Single-residue variants of a nanobody against a Mesorhizobium AraC family regulator

The target is an AraC family transcriptional regulator from Mesorhizobium: MRRHDDPREPTSGTDATRQPTLNVKGGLSVRGARRVQEFLNENFSRKLALSEMAAVCGLSPYHFMRAFSKTFGAPPHQYVLDLRLDFAERLLLDRRMTIAEIAHLCGFSSQSHFTTMMKKYRGVTPLQARSGKLRREA

The starting nanobody (VHH), numbered sequentially along its chain, is: QVQLVESGGGMVQPGGSLRLSCAASGFPVEFGYLSWVRRAPGKGPEWVSVIRNPGGRTSYADSVEGRFTISRDNAKNTLYLQMNSLKPEDTALYYCARLKYGDGKWEAEYWGQGTQVTVSS

The two are predicted to dock like this:
């Protein structure tokens, strides 16, 4: 994560009074967000169509893509990838499992794909992570 | 509109503790990727800690790991940073930030005004 590349200035000087939890403008309702979050937590390791995820919230795929991104700060495919990589990191602690087995269990199409994604988004390969030298950056 | 308001800063002796709060409005903290960032005098911003939405997983800068704890209270819509064993090097203006993923990277989308932490003997 690069700190100095922030394209946005902080919201200036607001001393907002406490507000109740509100939906993000243009985002999912709180109930819809929880539903899709629970759905993804239970299903991230299998193939998921955008239409399937959108149906959980009762939205068209186009509206869902936009509303999800507003609510969570990332598009659905990136959210699912993050879940898969978090699960993979936990499984890598079990040295009885091969890297190929972990890739399959986490929903990656191949060990090669898993390695590429983990290096890109966690900064280390699966073998490096298994050695316990993970960097703690998002 | 999204707003983030930090509080809880102050002056403390080395070895002391503080708890920073970040009151969020305009979005539920439950669903966001949230971070604490600090800016020490004469230096650029430094990522301190991140709490990620899937599973509430946390990450820390090496300089604070083991001493600082990020957490959130979904009912109060508030992010916290518990800071223990404070050192003079921790002196900085602390911001909370909501992160957005774009162009293959995470960036701060919204920031608060910051709360000052000063650690001096």
């Amino acid at each position: 994560m690069r700190r100095h590349d922030d394209p946005r200035e902080p919201t200036s000087g607001t001393d907002a009074t406490r507000q109740p939890t509100l939906n993000v403008k243009g985002g999912l309702s709180v109930r819809g967000a929880r539903r899709v979050q629970e759905f993804l937590n239970e299903n991230f390791s299998r193939k998921l169509a955008l239409s399937e995820m959108a149906a959980v919230c009762g939205l068209s795929p186009y509206h869902f893509m936009r509303a999800f991104s507003k609510t969570f700060g990332a598009p659905p495919h990136q959210y699912v990838l993050d879940l898969r990589l978090d699960f993979a990191e936990r499984l890598l602690l079990d040295r009885r499992m091969t890297i190929a087995e972990i890739a399959h269990l986490c929903g990656f199409s191949s060990q090669s794909h898993f390695t590429t994604m983990m290096k890109k988004y966690r900064g280390v390969t699966p073998l490096q992570a298994r050695s316990g030298k993970l960097r703690r950056e998002a | 509109q999204v707003q983030l308001v930090e509080s809880g800063g102050g002056m403390v002796q080395p070895g002391g503790s503080l708890r920073l709060s970040c009151a969020a409005s305009g979005f539920p903290v439950e669903f966001g990727y949230l971070s604490w960032v600090r800016r020490a005098p004469g230096k650029g911003p430094e990522w301190v800690s991140v709490i990620r939405n899937p599973g509430g997983r946390t990450s820390y800068a090496d300089s604070v790991e083991g001493r600082f704890t990020i957490s959130r209270d979904n009912a109060k819509n508030t992010l916290y940073l518990q800071m223990n064993s404070l050192k003079p090097e921790d002196t900085a203006l602390y911001y909370c930030a909501r992160l957005k993923y774009g162009d293959g990277k995470w960036e701060a989308e919204y920031w608060g005004q910051g709360t000052q932490v000063t650690v001096s003997s």

All structures and binding outcomes described here come from computation, not from experiment.

A first look at F to L at position 31, in the binder's CDR1, predicts a large loss of binding relative to the starting design, which serves as the baseline. F31 rests against target V30, A33, R34, Q37, T71 and F72, all in helices, whereas the leucine variant cannot be placed reliably. Leucine is also hydrophobic, so the site probably depends on the shape of the flat phenyl ring. F31 stays.

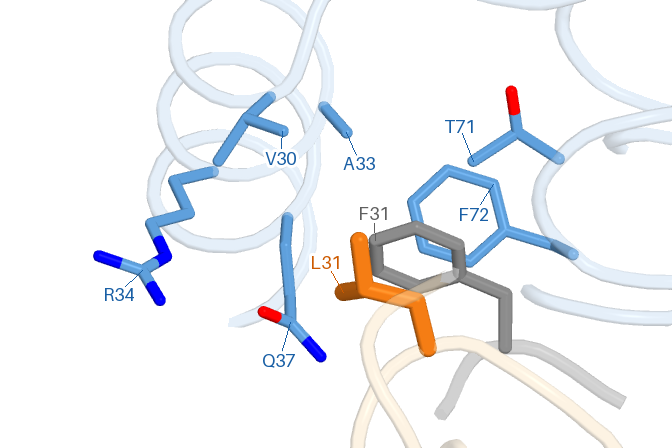
F to L at binder position 31, with the old side chain in gray, the new one in orange, and target V30, A33, R34, Q37, T71 and F72 in blue. In every panel, a dashed line is a polar contact in that particular model; the text goes by what most predictions agree on, which may be fewer bonds.

Taken on its own, E to Y at position 30 of CDR1 is predicted to disfavor binding strongly. Binder E30 lies against target R34 and forms a salt bridge with it. With tyrosine, no dependable binding geometry emerges, plausibly because a bulky neutral ring cannot replace that charge pairing. The change is dropped.

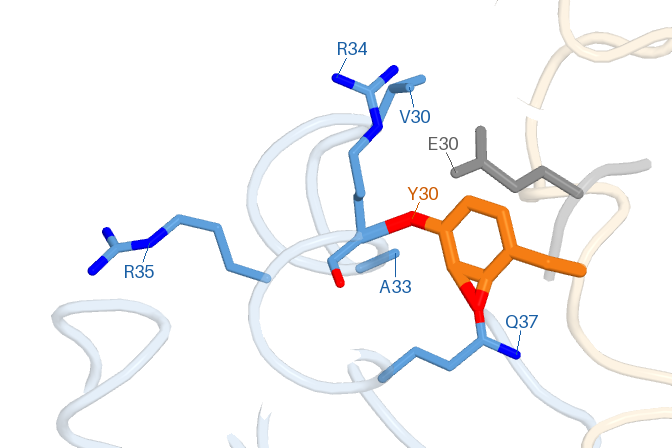
E to Y at binder position 30, near target V30, A33, R34, R35 and Q37.

With R to E at position 52, in CDR2, the variant is expected to bind less strongly than the baseline. Binder R52 forms a salt bridge with target D86 while sitting near the like-charged target R122. Glutamate might suit R122, but it would also face the acidic D86. The variant's pose is too uncertain to confirm this reading, and R52 is retained.

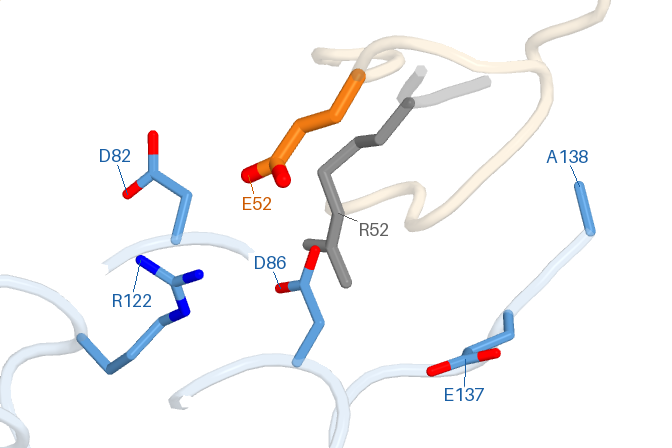
R to E at binder position 52, with target D82, D86 and R122.

A check of P to G at position 54, in CDR2, predicts improved binding. Proline lies against target Y79, D82 and L83, while glycine only grazes target Q37 and Y79. The binder shifts, bringing its Y33 against target Y79 and its W106 against target A74, although its N53 loses a hydrogen bond to target Q37. A more flexible loop may let these aromatic side chains settle onto the surface. The G54 variant becomes the baseline.

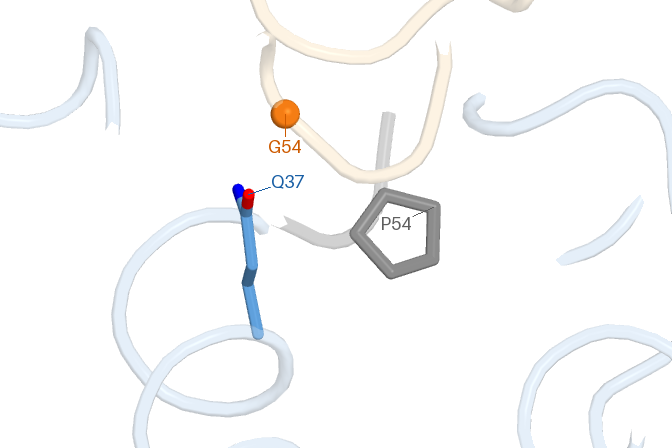
P to G at binder position 54 beside target Q37, with the old binder overlaid on the new pose.

By itself, E to D at position 30 appears to disfavor binding in the model. Aspartate keeps the salt bridge to target R34 and adds a backbone hydrogen bond to target Q37, but it no longer packs against R34. The pose moves, and binder P28 loses its contact with target L22. Charge alone seems insufficient, and the extra methylene of glutamate probably supplies useful reach and packing. E30 stays.

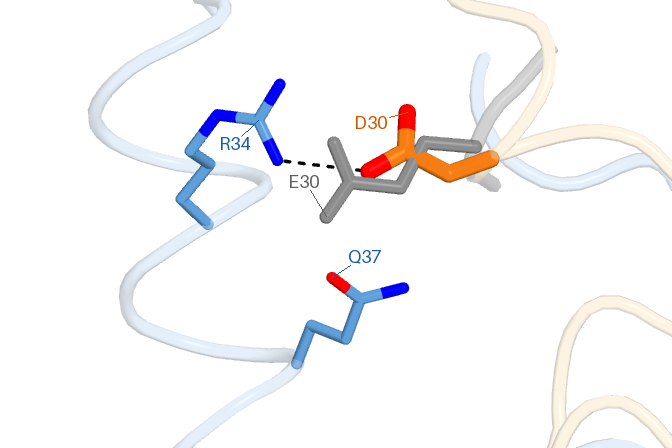
E to D at binder position 30 near target R34 and Q37, with the old binder overlaid on the new pose.

The variant with F to M at position 31 is predicted to bind far less strongly than the baseline. Phenylalanine fits between the target's V30 to Q37 segment and its T71 and F72, while methionine yields no trustworthy pose. A flexible chain is probably a poor substitute for a rigid ring here, and the change is discarded.

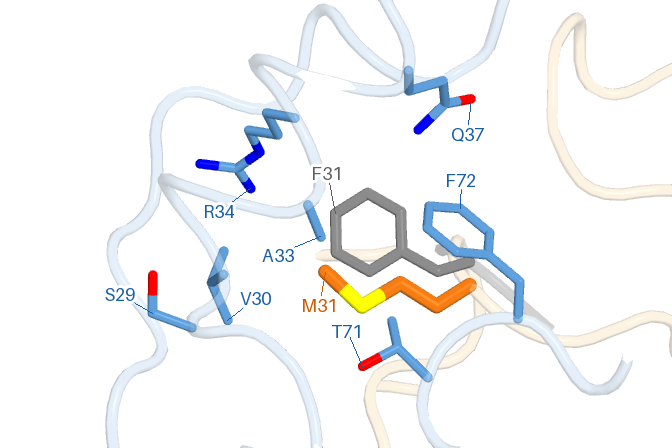
F to M at binder position 31, overlaid on the earlier pose among target V30, A33, R34, Q37, T71 and F72.

Screening F to Y at position 27, in CDR1, predicts about the same binding. Binder F27 only brushes target L22 and V24, whereas tyrosine packs against V24. In the shifted pose, the backbone of binder G54 also gains a hydrogen bond to target Q37. The contacts do not explain why these additions bring no net benefit, and the baseline keeps F27.

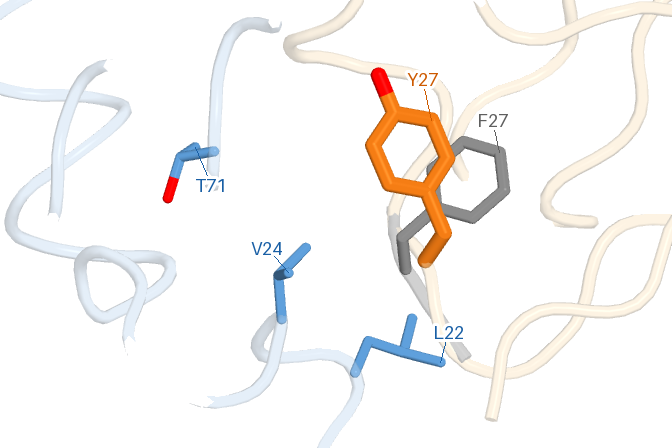
F to Y at binder position 27 near target L22, V24 and T71, with the old binder overlaid on the new pose.

In isolation, F to W at position 31 is computed to disfavor binding by a wide margin. The fit of F31 against the target helices gives way to a complex with no well-defined arrangement. Tryptophan preserves aromatic character, but its double ring is probably too large for the space. F31 is kept.

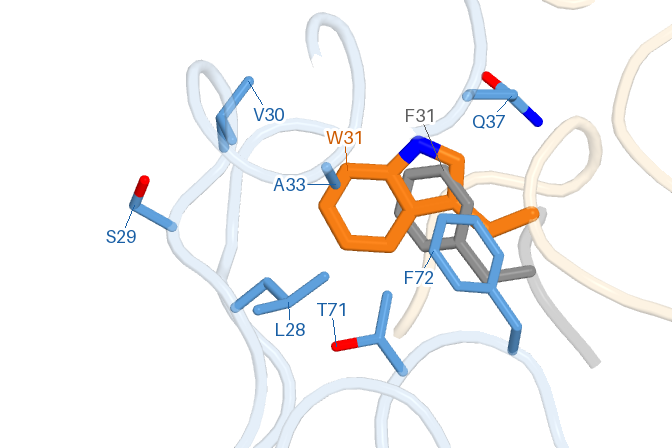
F to W at binder position 31, with target V30, A33, Q37, T71 and F72.

For G to L at position 26, in CDR1, modelled binding is about as strong as that of the baseline. Although the pose shifts, both residues merely skim the target loop at L22, N23 and V24. The added hydrophobic side chain apparently finds nowhere to bury itself, and G26 remains.

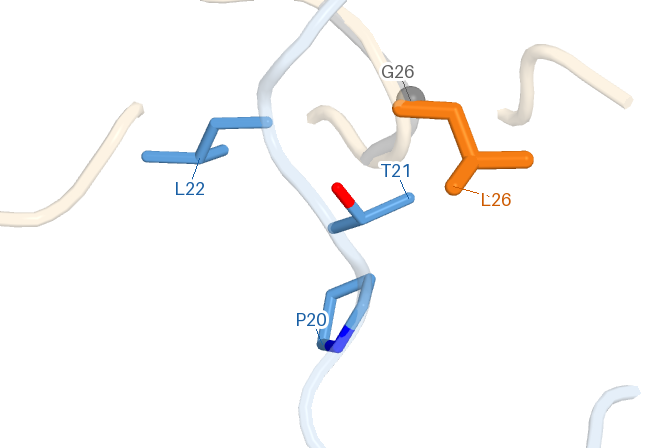
G to L at binder position 26 near target P20, T21 and L22, with the old binder overlaid on the new pose.

A check of F to A at position 31 predicts much weaker binding. The change removes the ring that meets target V30, A33, R34, Q37, T71 and F72, and the variant has no reliable placement. A methyl group presumably leaves most of this site unfilled. The baseline is unchanged.

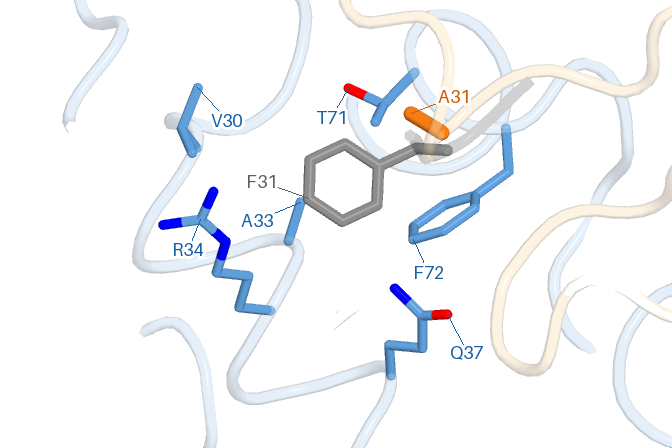
F to A at binder position 31, overlaid on the earlier pose among target V30, A33, R34, Q37, T71 and F72.

Taken alone, A to P at position 108, in CDR3, appears neutral for predicted binding. The pose shifts, but neither residue makes a lasting contact with the target. The loop seems to tolerate the backbone restriction of proline without profiting from it, so A108 stays.

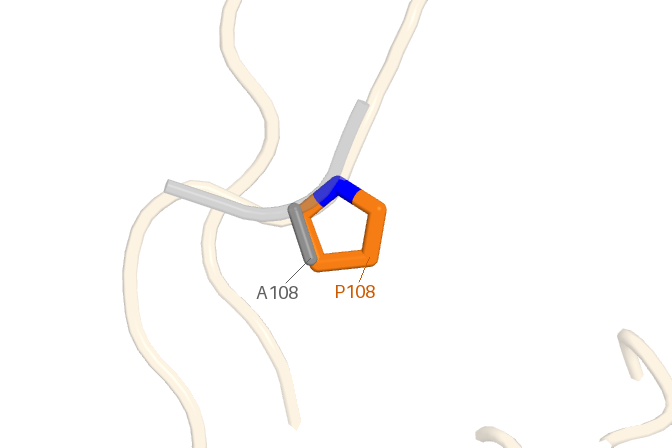
A to P at binder position 108, with no target residue close enough to be drawn.

The variant carrying G to N at position 56, in CDR2, is expected to bind about as strongly as the baseline. Glycine has no consistent target partner, and the asparagine amide finds none despite some movement of the binder. A polar group probably adds little without something to pair with, and the change is not carried forward.

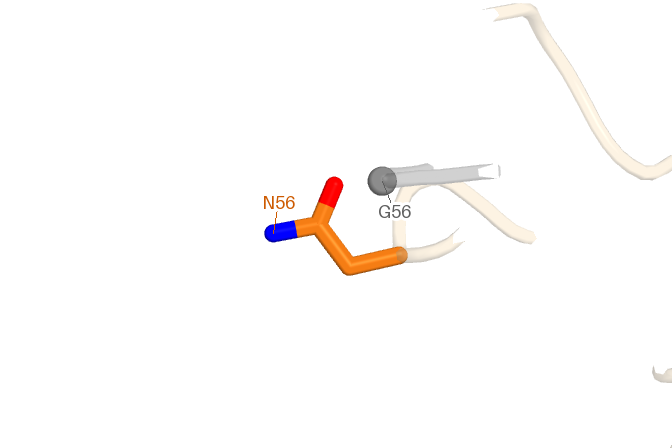
G to N at binder position 56, with the old binder overlaid on the new pose and no target residue close enough to be drawn.

Screening G to F at position 32, in CDR1, predicts a large drop in binding. Glycine makes only glancing contact with target F72, and the phenylalanine variant cannot be positioned with confidence. A large ring directly beside binder F31 may crowd the interface or distort the loop. G32 is retained.

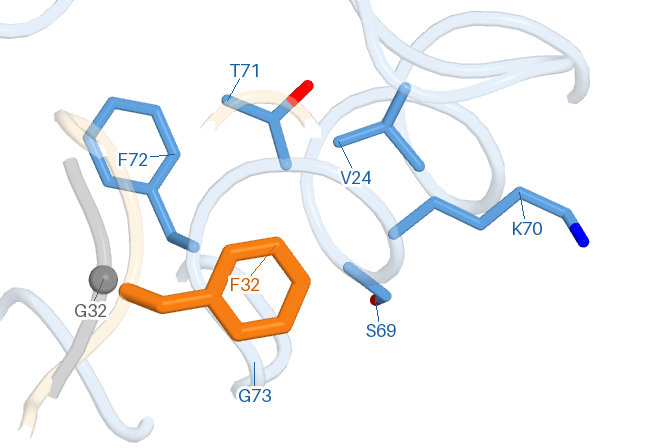
G to F at binder position 32, overlaid on the earlier pose near target V24, K70, T71, F72 and G73.

On its own, N to P at position 53, in CDR2, is predicted to favor binding. In the current baseline, N53 touches target L83 and forms a hydrogen bond with target D86. Proline instead rests against target Y79 in a shifted pose. Its nonpolar ring suits an aromatic neighbor and may also steady the loop, which could outweigh the lost hydrogen bond. The new baseline carries P53 and G54.

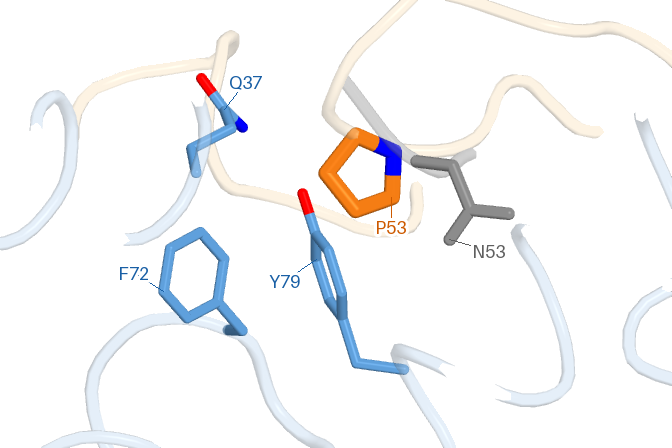
N to P at binder position 53 near target Q37, F72 and Y79, with the old binder overlaid on the new pose.

With R to L at position 52, computed binding is weaker than that of the baseline. Leucine packs against target D82 and removes the like charge near target R122, but it gives up the salt bridge to target D86. Elsewhere, binder R57 is no longer near the like-charged target R90, and binder Y101 loses its packing against target Y121. The lost interactions seem to matter more than the relief from repulsion, and R52 stays.

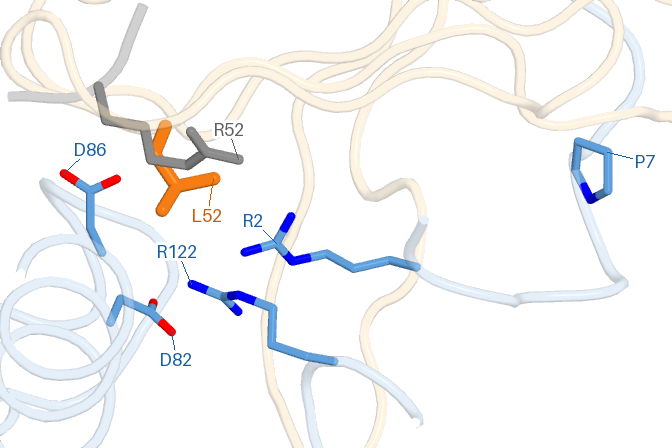
R to L at binder position 52, with target D82, D86 and R122.

A look at W to S at position 106, in CDR3, predicts reduced binding. Tryptophan lies against target D5 and A74, whereas serine makes no persistent contact. As the pose shifts, binder Y101 loses its packing against target A74 and Y121, along with its hydrogen bond to Y121. The large ring probably both covers target surface and helps hold Y101 in position. W106 is kept.

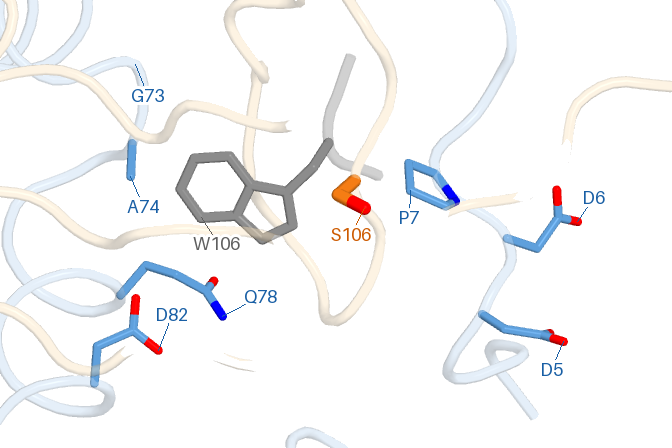
W to S at binder position 106, with target D5, G73, A74, Q78 and D82.

Considered alone, R to S at position 57, in CDR2, is predicted to favor binding. Arginine packs against target D86 and forms a salt bridge with it, but also lies near the positive target R90. Serine keeps a link to D86 through a hydrogen bond. In the shifted pose, binder R52 loses its own salt bridge to D86 and packs against target R122, while binder W106 gains contact with target Q78. Reduced repulsion and the new packing plausibly more than repay the lost salt bridges. S57 joins P53 and G54 in the baseline.

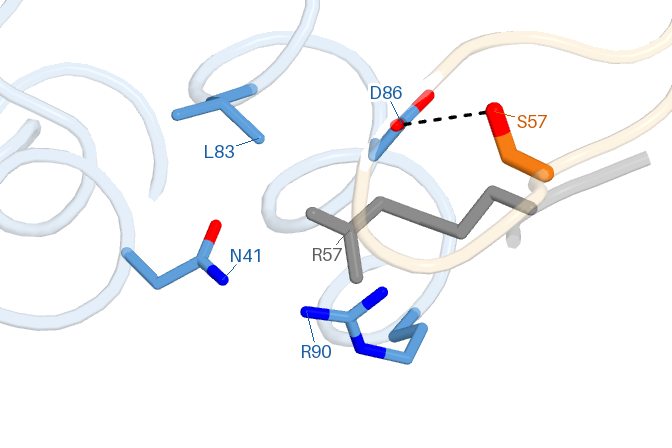
R to S at binder position 57, with target N41, L83, D86 and R90.

The variant with F to V at position 31 is expected to bind less strongly than this baseline. Valine still reaches target T71 and F72 but loses V30, A33, R34 and Q37, and the salt bridge between binder E30 and target R34 also disappears. The short branched side chain seems to fill only part of the site, and F31 is retained. The penalty is milder than for the other replacements of F31, but the baseline differs, so valine is not necessarily the better substitute.

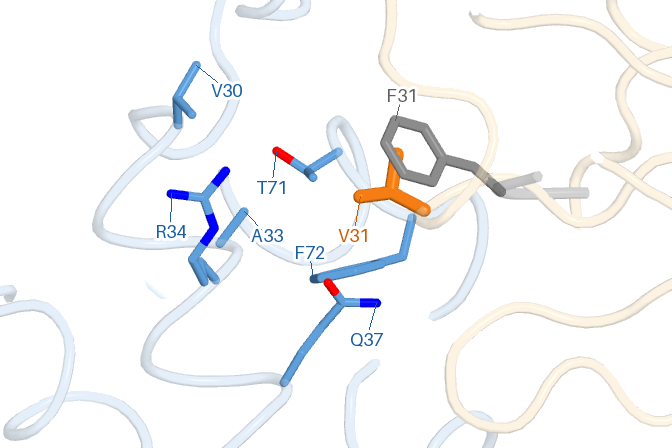
F to V at binder position 31, with target V30, A33, R34, Q37, T71 and F72.

The best design in the series combines N to P at position 53, P to G at position 54 and R to S at position 57, and it is predicted to bind far better than the starting nanobody. Its sequence is: QVQLVESGGGMVQPGGSLRLSCAASGFPVEFGYLSWVRRAPGKGPEWVSVIRPGGGSTSYADSVEGRFTISRDNAKNTLYLQMNSLKPEDTALYYCARLKYGDGKWEAEYWGQGTQVTVSS

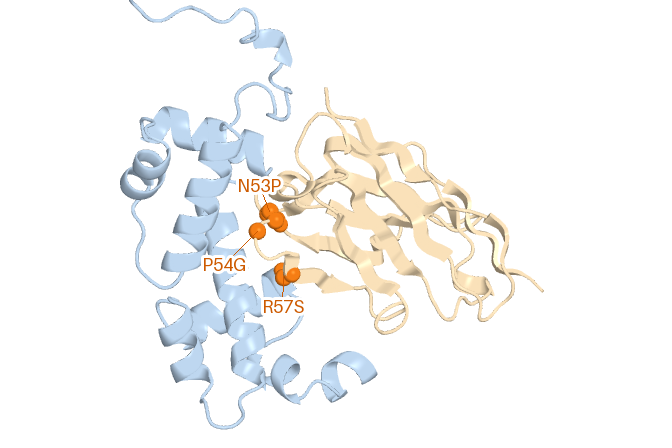
The final complex, with the target in pale blue, the binder in pale orange and the side chains that differ from the start as orange spheres.

In CDR1, the predictions favor phenylalanine at binder position 31, seated among target V30, A33, R34, Q37, T71 and F72. Smaller, more flexible and larger side chains all fare worse there. Beside it, they favor glutamate at position 30, with the charge and length to engage target R34, and glycine over a bulky ring at position 32.

In CDR2, the predictions favor compact residues: proline at position 53 against target Y79, glycine at 54, and a neutral hydrogen-bonding serine at 57 for target D86, which avoids placing a positive charge near target R90. Arginine is preferred to glutamate or leucine at position 52, although both comparisons precede the loss of its salt bridge.

In CDR3, they favor a large aromatic side chain at position 106, over target A74 and Q78. Binder Y101 packs into the same region and forms hydrogen bonds with target Q78, Y121 and the G73 backbone. Further hydrogen bonds link binder Y33 to target D82 and binder R98 to the backbone of target K70 and T71. Y33, R98 and Y101 are never varied, so their importance is inferred from contacts alone. The changes tried at binder positions 26, 27, 56 and 108 make little predicted difference. The ones to avoid are those that reshape F31, crowd its neighbors, shorten E30, swap R52 for an acidic or aliphatic residue, or remove the ring of W106.